User: The target is a bacterial polymerase nucleotidyl transferase domain-containing protein: MPETESELNNIVLSFINTLKSKGIMLEKVYLYGSRAKGTSRPDSDIDLILVSPKFSKMPFWKRWEIIGNALAEVMEPIEVLAFSPEEFEEKKEKRAGFLQYIIKQPETIDVVF

The starting antibody Fv, numbered sequentially along each chain, is: VH: QVQLVQSGAEVKKPGSSVKVSCKASGGSLNYRPLSWVRQAPGQGLEWMGWILPLLDQMNYAQKFQGRVIITADESSNTAYMELNSLKSEDTAVYYCAKDGDRDRDYSDYYFSGAFAIWGQGTMVTVSS VL: DIVLTQTPLSLPVSLGDQASISCRSSQSLLSSNGNTYLHWYLQKPGQSPKLLIYKASNRLSGVPDRFSGSGSGTDFTLKISRVEAEDLGVYFCSQSMHPISITFGAGTKLELK

What is the site like?

Expert: On the target, helical F60, W64, L71 and F98 and strand residues L81 and F83 offer a hydrophobic surface, bordered by charged D45, E79, E87 and K94. Every structure and outcome here is computed, with no lab measurement.

User: What is your best estimate of how heavy-chain L55K+Y106F+Y110H affects binding?

Expert: It weakens it greatly, by this estimate. In the parent sequence, heavy-chain L55 rests against target F60, F83 and E87, while heavy-chain Y106 and Y110 hydrogen-bond to the target backbone. The variant has no reliable modelled placement, so its contacts cannot explain the loss.

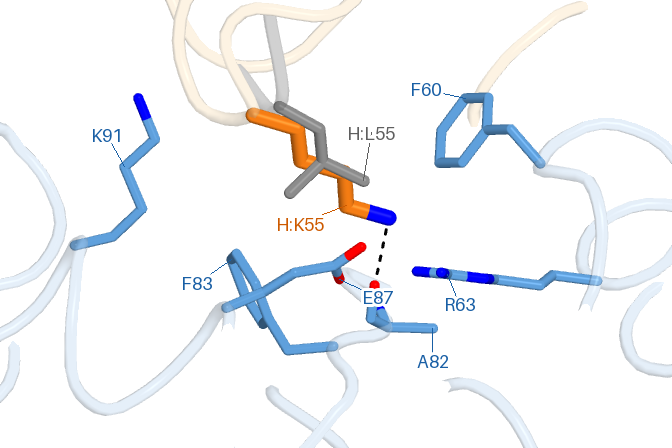
Heavy-chain L55K near target F60, F83 and E87, with the old side chain gray, the new one orange and target residues blue. These views use one predicted model apiece and draw its polar contacts as dashes; some don't hold up in repeat predictions, and the text doesn't count them.

User: Up, down or flat: how does heavy-chain L55F affect binding?

Expert: Up, in the prediction. This CDR-H2 position keeps target F60, F83 and E87 and adds A82, although heavy-chain Y106 loses its hydrogen bond to target E76. The ring probably fills this aromatic patch better than leucine. This variant becomes the parent sequence.

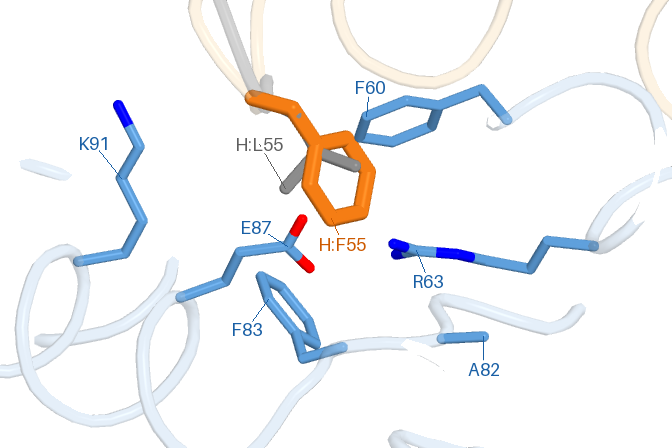
Heavy-chain L55F with target F60, A82, F83 and E87.

User: Would heavy-chain L54F+F55L+Y110F hurt the binder's grip?

Expert: Yes, predicted binding weakens. Position 54 still meets target L81 and F83, but position 55 gives up A82. Without its hydroxyl, position 110 loses the hydrogen bond to target V80's backbone, and it also leaves I67. Heavy-chain E74's salt bridge to target K94 goes too. Any of these losses could contribute.

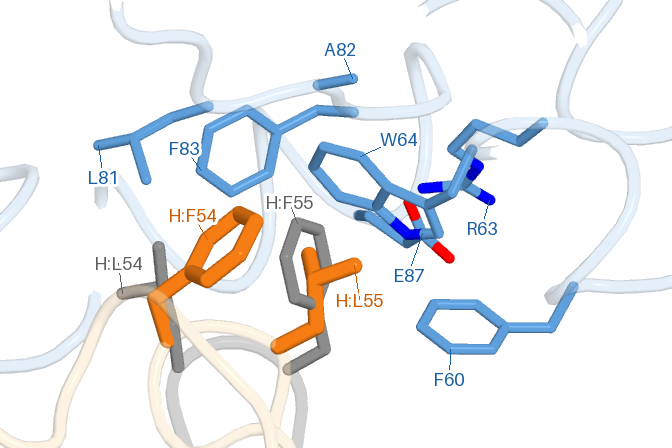
Heavy-chain F55L and L54F with target F60, L81, A82 and F83.

User: Compared with the parent sequence, does heavy-chain Y31T+L54V with light-chain I100E improve binding?

Expert: Yes, modelled binding improves. Heavy-chain T31 keeps the tyrosine's contacts with target L81 and F98, while heavy-chain V54 shifts from L81 and F83 to F98. Heavy-chain N30 now reaches target F98, and heavy-chain E74 reaches G97. Light-chain position 100 lets go of target W61. Smaller side chains may let the loops settle around F98, but no single mutation can be credited. All three enter the parent sequence.

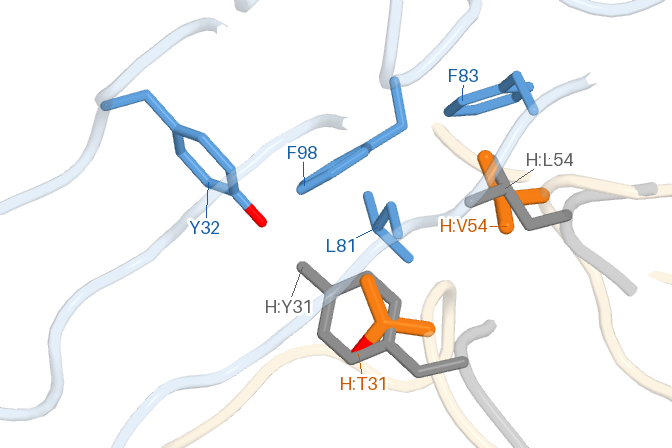
Heavy-chain L54V and Y31T with target L81, F83 and F98.

User: Identify the impact of heavy-chain R32T+R102L+Y106L.

Expert: Predicted binding strength falls sharply. Heavy-chain R32 and R102 form salt bridges with target E79 and D45 respectively, and their neutral replacements make no lasting contact. Position 106 keeps target L71 but loses M75. Leaving two acidic groups without partners is a plausible cause.

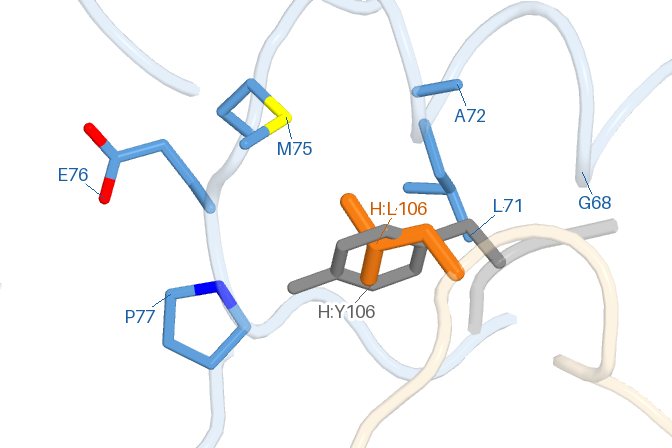
Heavy-chain Y106L with target L71 and M75.

User: Does heavy-chain R32K strengthen, weaken or preserve binding?

Expert: It preserves it, by this estimate. Lysine keeps the CDR-H1 salt bridge to target E79, suggesting that either long, positive side chain serves. Without a gain, the parent sequence stays.

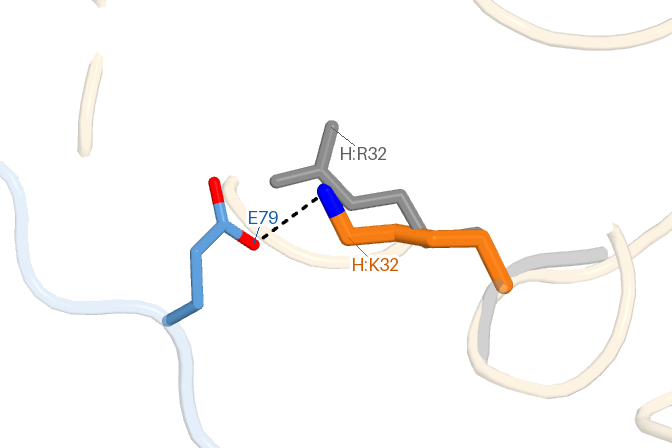
Heavy-chain R32K with target E79.

User: Up, down or flat for heavy-chain R104K+Y106F with light-chain P99W?

Expert: Flat, as computed. Heavy-chain position 104 only grazes the target, at P77 before and D43 after. Position 106 keeps target M75 and trades L71 for E76 and P77. Light-chain W99 lies against target W61 and W64, where proline only brushed W64, yet the extra contact brings no net gain.

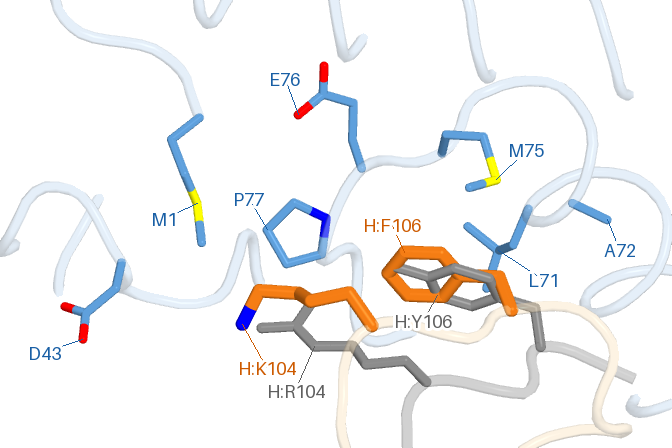
Heavy-chain Y106F and R104K with target D43, L71, M75, E76 and P77.

User: Would heavy-chain L52Y+F55L+Y109S loosen the binder's hold?

Expert: No, predicted binding holds steady. Heavy-chain Y52 adds target W64 to its F60 contact, while position 55 retains only F83. Serine at 109 loses target L71, E79 and the hydrogen bond to V80. New packing by heavy-chain P33 and W50 on target F60 may help offset the losses.

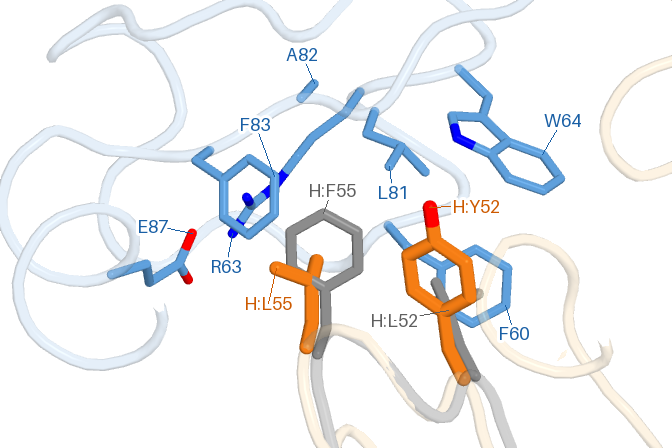
Heavy-chain F55L and L52Y with target F60, W64, A82 and F83.

User: Does heavy-chain Y106T bind better than the parent sequence?

Expert: No, modelled binding is on a par. Threonine keeps target L71 and gives up M75, so this CDR-H3 position appears not to need a ring. That points toward the arginine mutations as the trouble in R32T+R102L+Y106L, though leucine is untested alone.

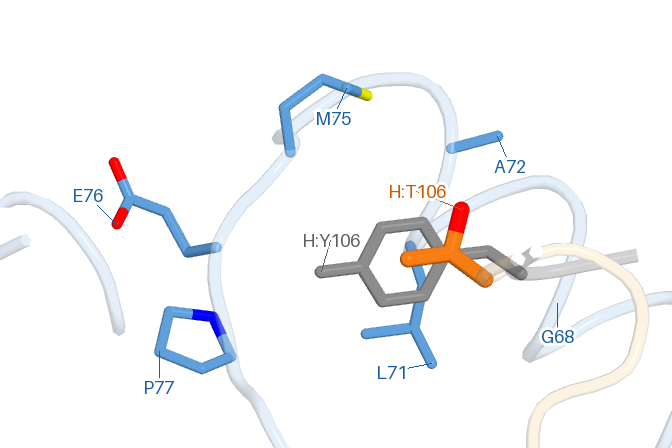
Heavy-chain Y106T with target L71 and M75.

User: What is the impact of heavy-chain R32N+W50S+L52R?

Expert: Predicted binding strength decreases. Asparagine at 32 only skims target E79, ending the salt bridge, and serine at 50 loses the tryptophan's packing on target W64. Arginine at 52 keeps target F60 and adds W64, but brings a charge to an aromatic surface. Their separate effects are unresolved.

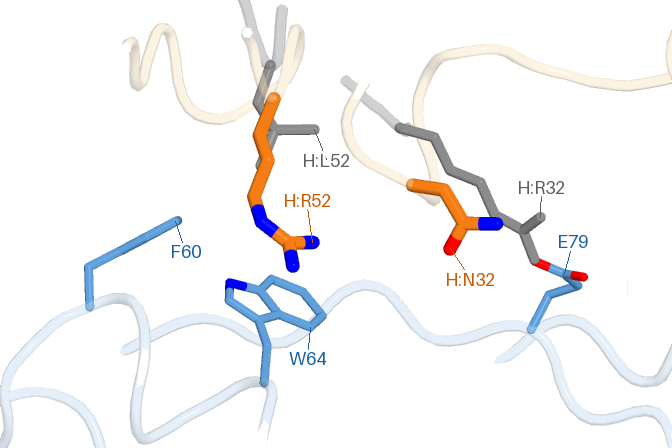
Heavy-chain L52R and R32N with target F60, W64 and E79.

User: What is your estimate for heavy-chain F55Y?

Expert: Binding is preserved, by this estimate. The ring still sits against target F60, A82 and F83, and tyrosine adds a hydrogen bond to A82's backbone. That bond may only repay the cost of taking the hydroxyl out of water.

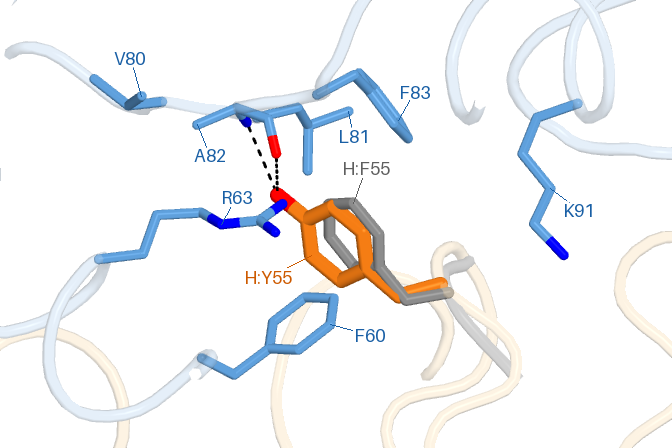
Heavy-chain F55Y with target F60, A82 and F83.

User: Up, down or flat for heavy-chain F55E?

Expert: Far down, in the prediction. Glutamate still touches target F60 and F83 and forms a salt bridge with R63, but loses A82 and lies close to negative E87. Repulsion and the cost of burying a charge among aromatic rings probably outweigh the new bridge.

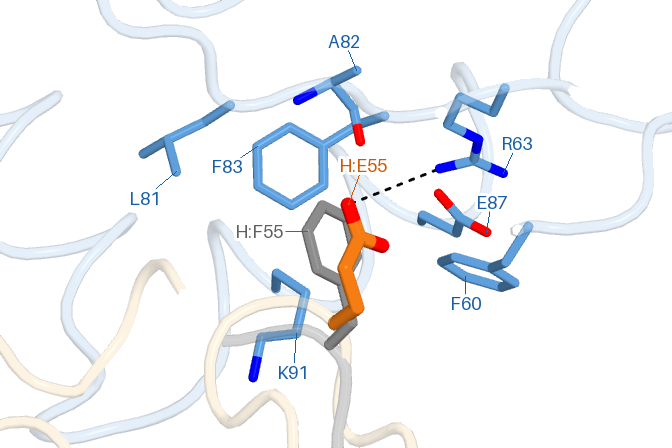
Heavy-chain F55E with target F60, R63, F83 and E87.

User: Would heavy-chain S28L+R32S+Y109R hurt the grip?

Expert: Yes, modelled binding weakens. Leucine at 28 presses on target F98, which serine only grazed. Serine at 32 drops the salt bridge to target E79. Arginine at 109 gives up target L71, E79 and the V80 hydrogen bond for glancing contacts with W64, E65 and G68. The blame cannot be divided from this variant.

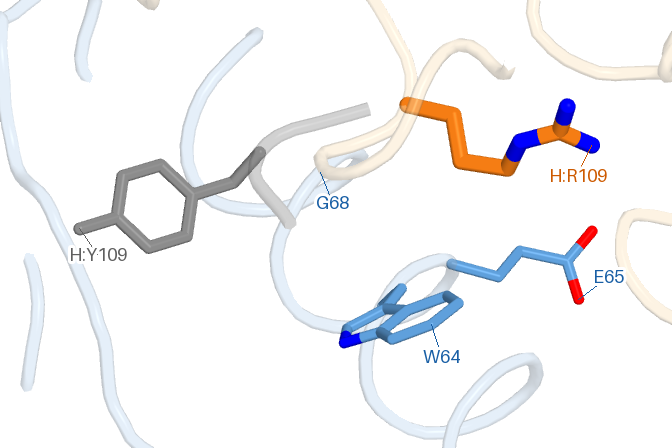
Heavy-chain Y109R with target W64, E65 and G68, the old binder overlaid on the new pose.

User: Does heavy-chain S28L alone improve on the parent sequence?

Expert: No, predicted binding declines steeply, more than in the triple variant. Leucine again gains packing on target F98, and heavy-chain R102 adds a hydrogen bond to target I78's backbone, so the contacts do not explain the drop.

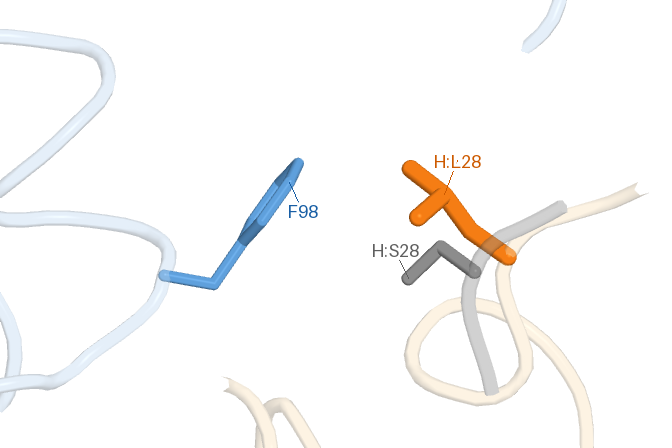
Heavy-chain S28L with target F98.

User: Identify the impact of heavy-chain Y106F alone.

Expert: Computed binding strength is essentially unaffected. Phenylalanine keeps target L71 and M75 and adds G68 and A72. As with threonine, the position seems tolerant, and the tyrosine hydroxyl looks dispensable.

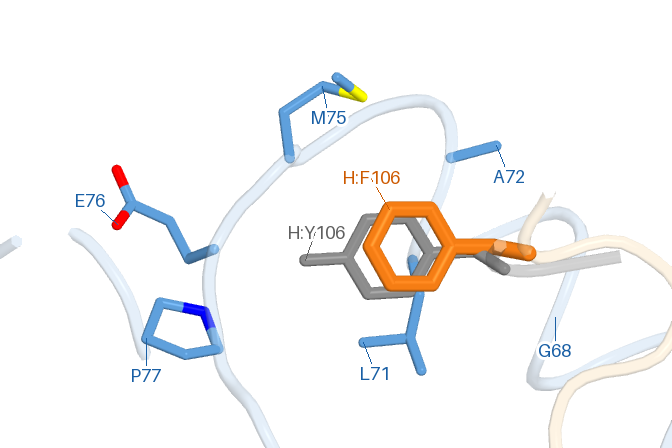
Heavy-chain Y106F with target G68, L71, A72 and M75.

User: Which design comes out best overall?

Expert: The one carrying heavy-chain Y31T+L54V+L55F and light-chain I100E. It is predicted to bind far better than the start, with moderate confidence in the modelled interface.

Its sequence is: VH: QVQLVQSGAEVKKPGSSVKVSCKASGGSLNTRPLSWVRQAPGQGLEWMGWILPVFDQMNYAQKFQGRVIITADESSNTAYMELNSLKSEDTAVYYCAKDGDRDRDYSDYYFSGAFAIWGQGTMVTVSS VL: DIVLTQTPLSLPVSLGDQASISCRSSQSLLSSNGNTYLHWYLQKPGQSPKLLIYKASNRLSGVPDRFSGSGSGTDFTLKISRVEAEDLGVYFCSQSMHPESITFGAGTKLELK

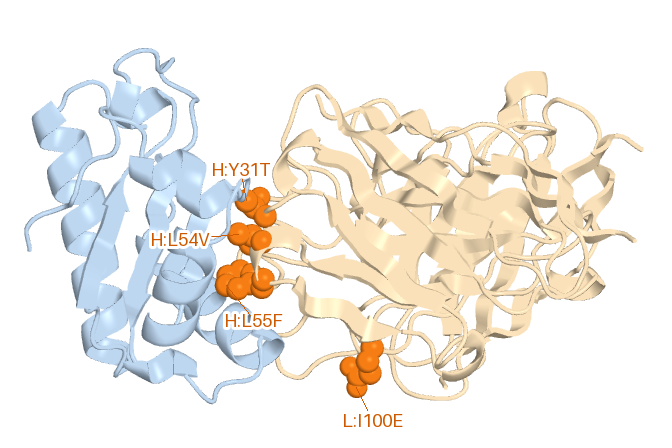
The final complex, with the target pale blue, the binder pale orange and side chains that differ from the start as orange spheres.

User: What does this target want from a binder?

Expert: The predictions favor an aromatic ring, phenylalanine or tyrosine, at heavy-chain 55 against target F60, A82 and F83. They also favor arginine or lysine at heavy-chain 32 facing target E79. Every variant neutralizing that position fares worse, though each carries other mutations.

With less direct evidence, they favor keeping heavy-chain R102 for target D45, heavy-chain W50 and Y110 for target W64 and the V80 backbone, and small heavy-chain T31 and V54 beside target F98. Heavy-chain 106 accepts threonine or either of the two rings tried, and heavy-chain Y109 can be lost in at least one combination.

The clearest things to avoid are glutamate at heavy-chain 55 and leucine at heavy-chain 28, each of which gains a contact yet sharply lowers predicted binding.